Sequence variation in a minibinder against a Colwellia STAS/SEC14 domain-containing protein

Target sequence: MNDYFAPHGEFKLHVSNNIIIARLTGSWNKECAINFSQAFIAQVKLLKTPRWAHLVFLDDWQISVPEIAPVVDDLAAFCILNGLEKSAQVAHESMMKKMYLDKMAIETRSNFERRIFSDQDKAISWLSEYGFTTTKGLNAYELV

Starting binder sequence: MLTLEEAKAEGRRVFSERAEEYRDRDEDAYQLYLDMLAAVDEAESKDEALGQVARLLLNYGKNITDDEALIEREEQEIREIFSDNN

Here is the predicted structure of the unmutated complex.
Amino acid sequence: MNDYFAPHGEFKLHVSNNIIIARLTGSWNKECAINFSQAFIAQVKLLKTPRWAHLVFLDDWQISVPEIAPVVDDLAAFCILNGLEKSAQVAHESMMKKMYLDKMAIETRSNFERRIFSDQDKAISWLSEYGFTTTKGLNAYELV
Amino acid sequence: MLTLEEAKAEGRRVFSERAEEYRDRDEDAYQLYLDMLAAVDEAESKDEALGQVARLLLNYGKNITDDEALIEREEQEIREIFSDNN
Repeated sequence: MNDYFAPHGEFKLHVSNNIIIARLTGSWNKECAINFSQAFIAQVKLLKTPRWAHLVFLDDWQISVPEIAPVVDDLAAFCILNGLEKSAQVAHESMMKKMYLDKMAIETRSNFERRIFSDQDKAISWLSEYGFTTTKGLNAYELV
Repeated sequence: MLTLEEAKAEGRRVFSERAEEYRDRDEDAYQLYLDMLAAVDEAESKDEALGQVARLLLNYGKNITDDEALIEREEQEIREIFSDNN
């Protein structure tokens, strides 16, 4: 008997200039993580710049399942080798603790940095310091 | 550029050469390239191969060595073999 697991959890992606904006929602199984990875890679391949950034909203994402970690780690490595320089993660403070504990998995490049923020405006301001800007007046959260 | 099978063939060639270079000289590097060979054999797409091999390399650079020249060399090789974008 074959066990097939439908994806559960949600995500939405939007590209603004050289930033890929993502919103991750719910409790993910491995199938959802694979779908996200494939969709994300497709967006990376459409970018017109060799250097880009990631802005991700994690407030509604439930992190806990160990089986998605290899998928997420492979995606992060793919992105780093394909021009990802900054990853700004926006999350509630308690989730920020969990993300902090996991942040050391893949960071070996001096020009790659991941930071966690409780406020999208601070995240956007940080990205702009490195030339990664959104359209003026953009509410990134509402786009995703 | 390369098809999946061409990329796998080139990856096998390169990583096998690197594994033999380090056999009996550097067990951690030898194991890295054996793990990369296994990832190449398992992959069903160039994107999957690139992600898995990149993760192995970046973790090796984080946890085992501070040899930046080796890491940069292998990053370039991995992109040339498995990336569609140049």

The target was a STAS/SEC14 domain-containing protein from Colwellia, or possibly one domain of it, and the binder was a helical protein of 86 residues. The site lay mainly on target helices, where I41, A77, F78, I80 and L81 formed a nonpolar patch. Around it were the target's polar K45, D73, D74 and N82, and a loop bearing R109 and S110. All structures and binding effects described here were computed, not measured.

The starting binder met this site chiefly through helix 3 (D47, L50, A54, R55, L58 and K62), along with helix 4 (E75, I78 and R79) and the loop residue D84. Every mutation below was made in the binder. Each step was compared with the reference, meaning the best design up to that point.

1. The mutation was Q52K. Predicted outcome: a gain of affinity. The glutamine on helix 3 had only grazed target D74, whereas the longer, positively charged lysine formed a salt bridge with it. This pairing probably contributed to the gain, although contacts with the target loop also changed. Binder G61 and T65 gained backbone hydrogen bonds to target R109, binder E75 lost its packing and salt bridge with that arginine, and binder K62 no longer rested on target T108. The variant became the reference.

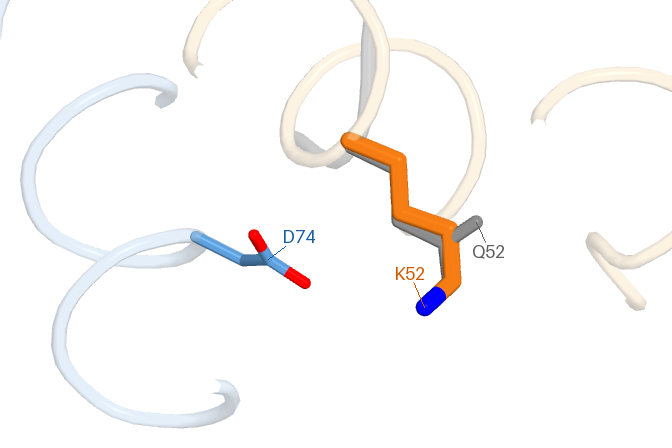
Q52K beside target D74, with the old side chain in gray, the new one in orange and the target in blue. Here and below, any dashes link polar atoms that lie close in one sampled model; the description keeps to bonds found in a majority of the models.

2. Consider L50V. It was predicted to hurt binding severely. The leucine on helix 3 had lain against the ring of target F78, and with valine the binder could not be placed reliably on the target. Valine is also nonpolar, but it is one carbon shorter and branches next to the backbone. It may have fallen short of the ring, and it is also less suited to a helix. L50 was retained.

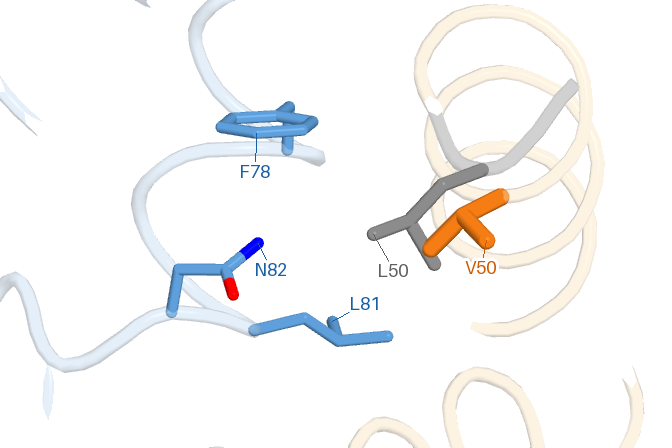
L50V laid onto the reference pose, with target F78, L81 and N82.

3. As a result of L58R, computed affinity decreased sharply. This helix 3 leucine had nestled against target A77, I80 and L81, and the arginine variant had no well-defined binding mode. A charged group pays heavily for leaving water, and these three nonpolar side chains presumably offered nothing to repay that cost. The reference was unchanged.

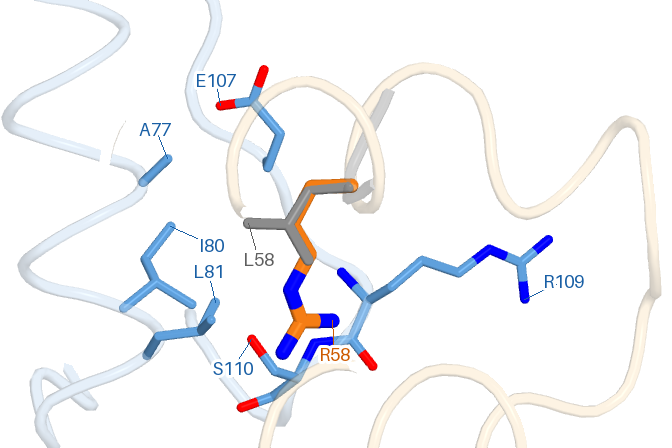
L58R overlaid on the reference pose, with target A77, I80, L81 and R109.

4. The mutation was K52D. Predicted outcome: a large loss of affinity. Aspartate put a negative charge where lysine had paired with target D74, and no convincing complex emerged. Position 52 now showed an order of preference: positive lysine, then neutral glutamine, then negative aspartate. That order was consistent with attraction to the target carboxylate giving way to repulsion. K52 stayed.

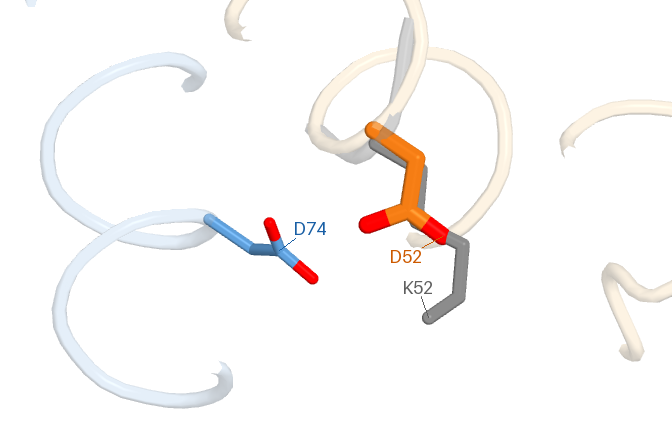
K52D placed on the reference pose, with target D74.

5. Consider E75R. In the model it weakened binding greatly. The glutamate on helix 4 had rested against target L81, and the variant's position on the target was uncertain. Although E75 lacked a salt bridge in this reference, it had paired with target R109 in the starting design. Reversing its charge may therefore have brought two arginines close together. The mutation was dropped.

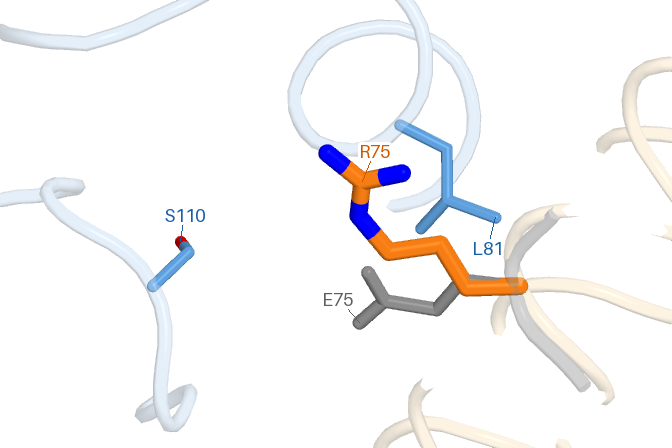
E75R with target L81 and S110.

6. With N59D, predicted affinity held about level. Position 59 lay on helix 3, directly after L58, yet neither asparagine nor aspartate made a lasting contact with the target. Successive residues in a helix point about 100 degrees apart, so the neighbor of an interface residue can have little part in binding. The reference kept N59.

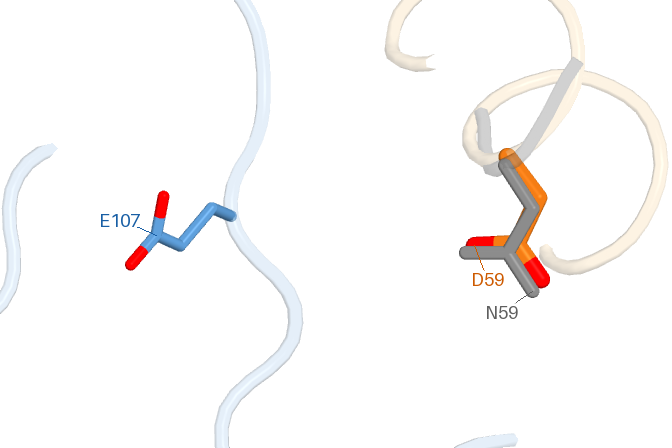
N59D with target E107.

7. The mutations were D66Y+E75W. Predicted outcome: a large loss of affinity. Binder D66, in a loop, had just brushed target R109, while binder E75 had lain against target L81. The double variant gave no dependable complex. Two acidic side chains near a target arginine had become bulky aromatic ones, so lost attraction and crowding were both plausible causes. Neither mutation could be blamed individually, and neither was kept.

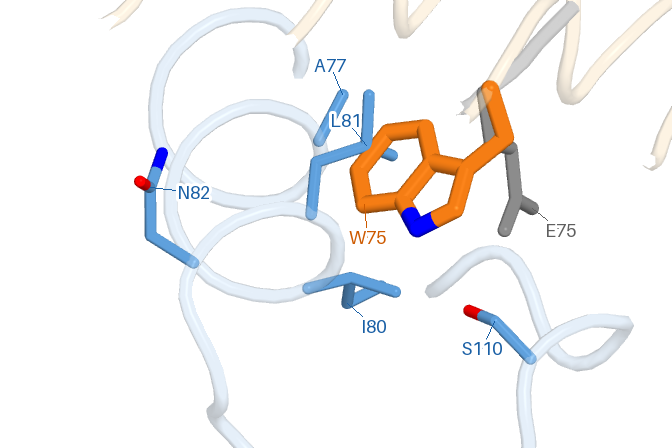
E75W laid onto the reference pose, with target A77, I80, L81, N82 and S110.

8. Consider A38E. It was predicted to help binding. Position 38 lay on helix 2, and neither alanine nor glutamate engaged the target. Elsewhere, binder E75 recovered its salt bridge with target R109, while binder G61 and T65 lost their backbone hydrogen bonds to that residue. The effect was presumably indirect, and the contacts did not reveal how it arose. A38E joined Q52K in the reference.

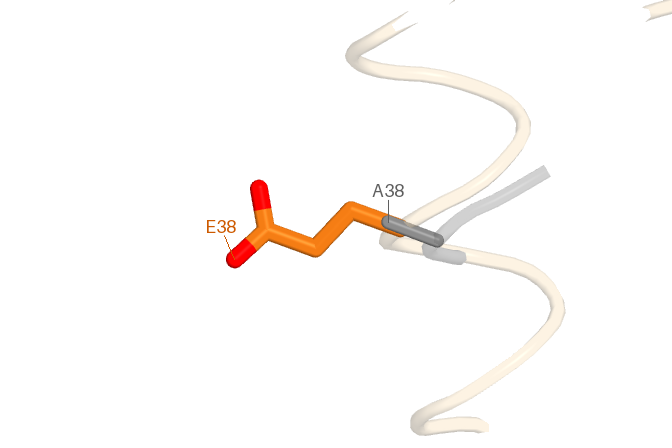
A38E, with no target residue near enough to be drawn.

9. As a result of K52T+R79L, modelled affinity fell steeply. Binder K52 had formed a salt bridge with target D74, and binder R79, on helix 4, had made only slight contact with target L81. The variant could not be positioned with confidence. Threonine is short, uncharged and a poor helix former, so the earlier results at position 52 made it a reasonable suspect. R79L was not tested alone, however, and its share remained unknown. Both mutations were discarded.

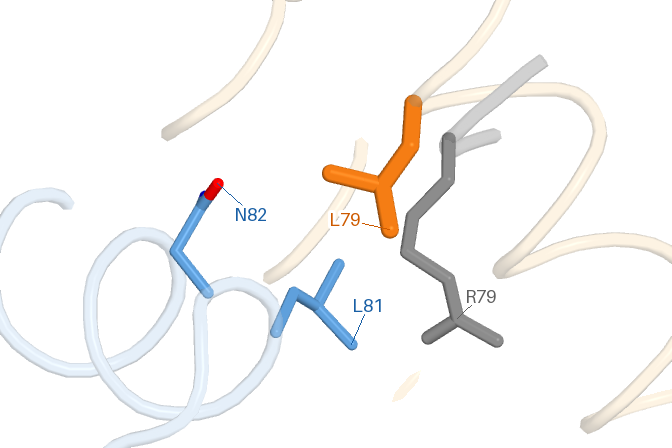
R79L with target L81 and N82.

10. The mutation was G51R. Predicted outcome: a large loss of affinity. The glycine on helix 3 had lightly touched target D74, A77 and F78, and the arginine variant had no credible bound arrangement. Light contact by glycine can mean that the backbone already lies close to the partner. A long, charged side chain probably found no room there. G51 remained.

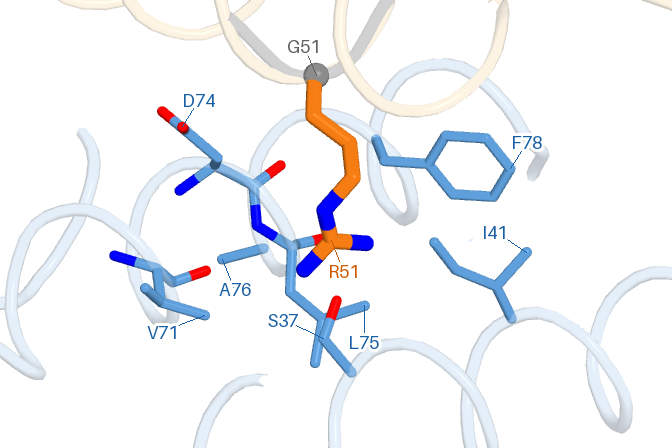
G51R overlaid on the reference pose, with target residues including I41, D74, L75 and F78.

11. Consider G51M. It was expected from the model to impair binding severely, and again no reliable complex was obtained. Methionine is flexible, uncharged and favorable in helices, and its chemistry might have suited target F78. Its failure alongside arginine suggested that size was the shared difficulty, with glycine letting helix 3 approach the target closely. The reference stood.

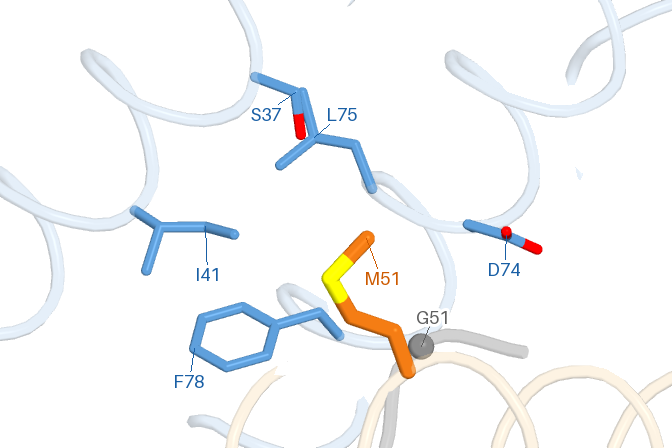
G51M with target S37, I41, D74, L75 and F78.

12. As a result of D47Y, computed affinity decreased greatly. This helix 3 aspartate had done two jobs, fitting against target I41 and F78 and forming a salt bridge with target K45. With tyrosine, the binder's placement became uncertain. An aromatic ring might seem suited to the two nonpolar neighbors, but it removed the negative charge and added considerable bulk, either of which could have caused the loss. D47 was kept.

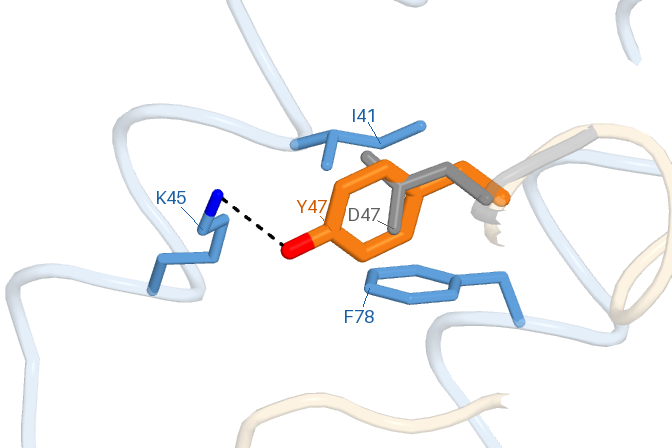
D47Y with target I41, K45 and F78.

13. The mutation was K62F. Predicted outcome: a large loss of affinity. The lysine on helix 3 had only skimmed target A105 and E107, whereas phenylalanine packed against target A105 and T108. The binder shifted, however, so that its L58 lost contact with target I80 and its E75 lost the salt bridge with target R109. The new local packing apparently came at the expense of more valuable interactions. The mutation was not carried forward.

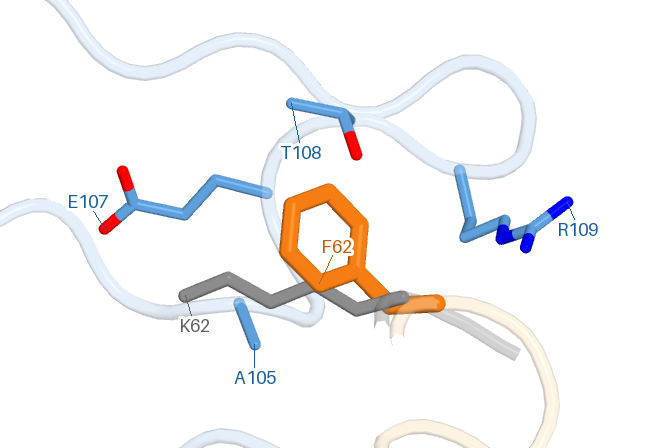
K62F with target A105, E107, T108 and R109.

14. Consider F15Y. It was computed to improve binding. The mutation added a hydroxyl group to a ring on helix 1, and neither residue made a persistent target contact. Elsewhere, binder L50 gained packing against target L81. A small adjustment among the binder's helices could have seated helix 3 better on the nonpolar patch, although the contacts did not establish this. The variant became the reference.

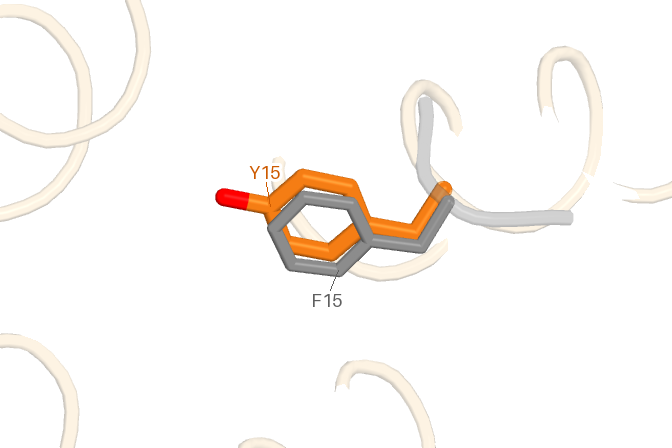
F15Y, with no target residue close enough to appear.

15. After E77Q, predicted affinity stayed about the same. Binder position 77 lay on helix 4 near the interface residues E75 and I78, but neither glutamate nor glutamine there held a contact with the target. As at position 59, altering the charge of a noncontacting residue while preserving its size seemed to matter little. E77 was retained.

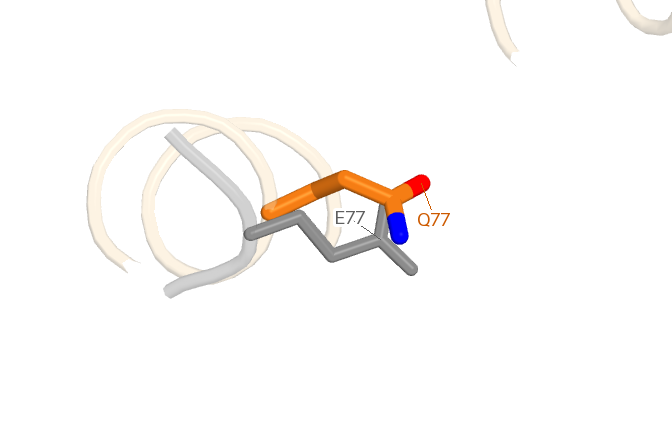
E77Q, with no target residue within drawing range.

16. The mutations were D26S+R79M. Predicted outcome: a gain of affinity. Binder position 26, in a loop, had no stable target contact before or after. On helix 4, R79 had been hydrogen-bonded to the backbone of target L81 in this reference, and methionine instead packed against target L81 and N82. It also removed a positive charge that had lain near target R109 in the starting design. These changes offered a plausible explanation, but the effects of the two mutations were not separated. Both entered the reference.

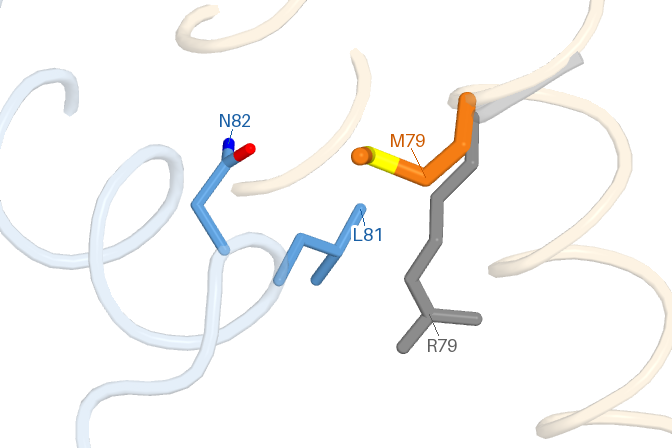
R79M with target L81 and N82.

17. Consider D47M. It was predicted to hurt binding badly, and no trustworthy bound structure resulted. Methionine could in principle have packed against target I41 and F78 as aspartate had, but it could not pair with target K45. Since both a flexible side chain and a rigid aromatic one had failed here, the position probably needed aspartate's charge, its compactness or both. The reference kept D47.

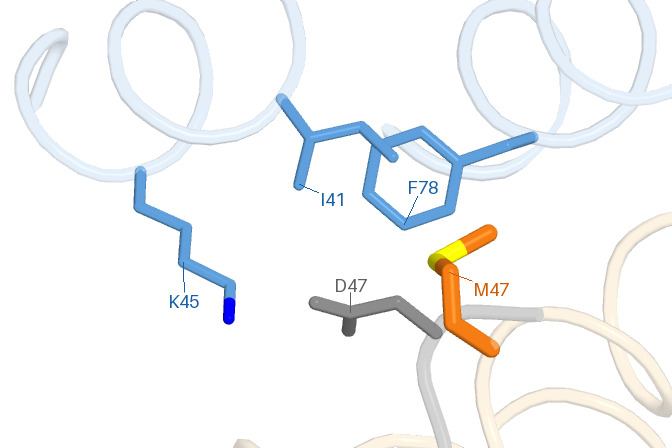
D47M with target I41, K45 and F78.

The best design overall was that of step 16, carrying F15Y+D26S+A38E+Q52K+R79M. Its predicted binding was far better than that of the starting design, and its interface was modelled with confidence.

Final binder sequence: MLTLEEAKAEGRRVYSERAEEYRDRSEDAYQLYLDMLEAVDEAESKDEALGKVARLLLNYGKNITDDEALIEREEQEIMEIFSDNN

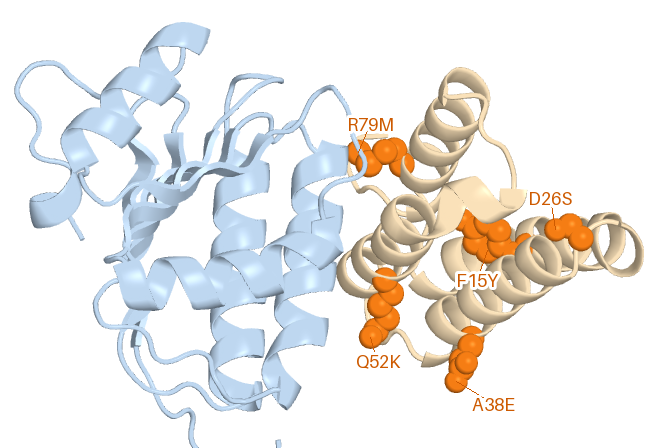
The whole final complex, with the target in pale blue, the binder in pale orange and the side chains that differ from the start as orange spheres.

The predictions favored a binder that covered the target's nonpolar patch with closely fitting aliphatic side chains. On helix 3, L50 lay against target F78 and L81, A54 against target A77 and L81, and L58 against target A77, I80, L81 and R109, while glycine at binder position 51 appeared to permit the close approach. From helix 4, I78 and M79 added packing on target L81. Of these binder residues, A54 and I78 were never varied, and M79 was tested only together with S26.

Around the patch, the predictions favored complementary charges: acidic binder D47 and D84 for target K45, basic binder K52 and R55 for target D74, and acidic binder E75 for target R109. The roles of R55 and D84 rested on modelled contacts alone. Away from the interface, binder Y15 and E38 were also preferred, probably for indirect reasons. The changes to avoid in the binder, as modelled, were shortening L50, putting a large side chain at 51, placing arginine at 58, making 47 larger and uncharged, reversing the charge at 52 or 75, and adding an aromatic ring at 62 that displaced the rest of the interface.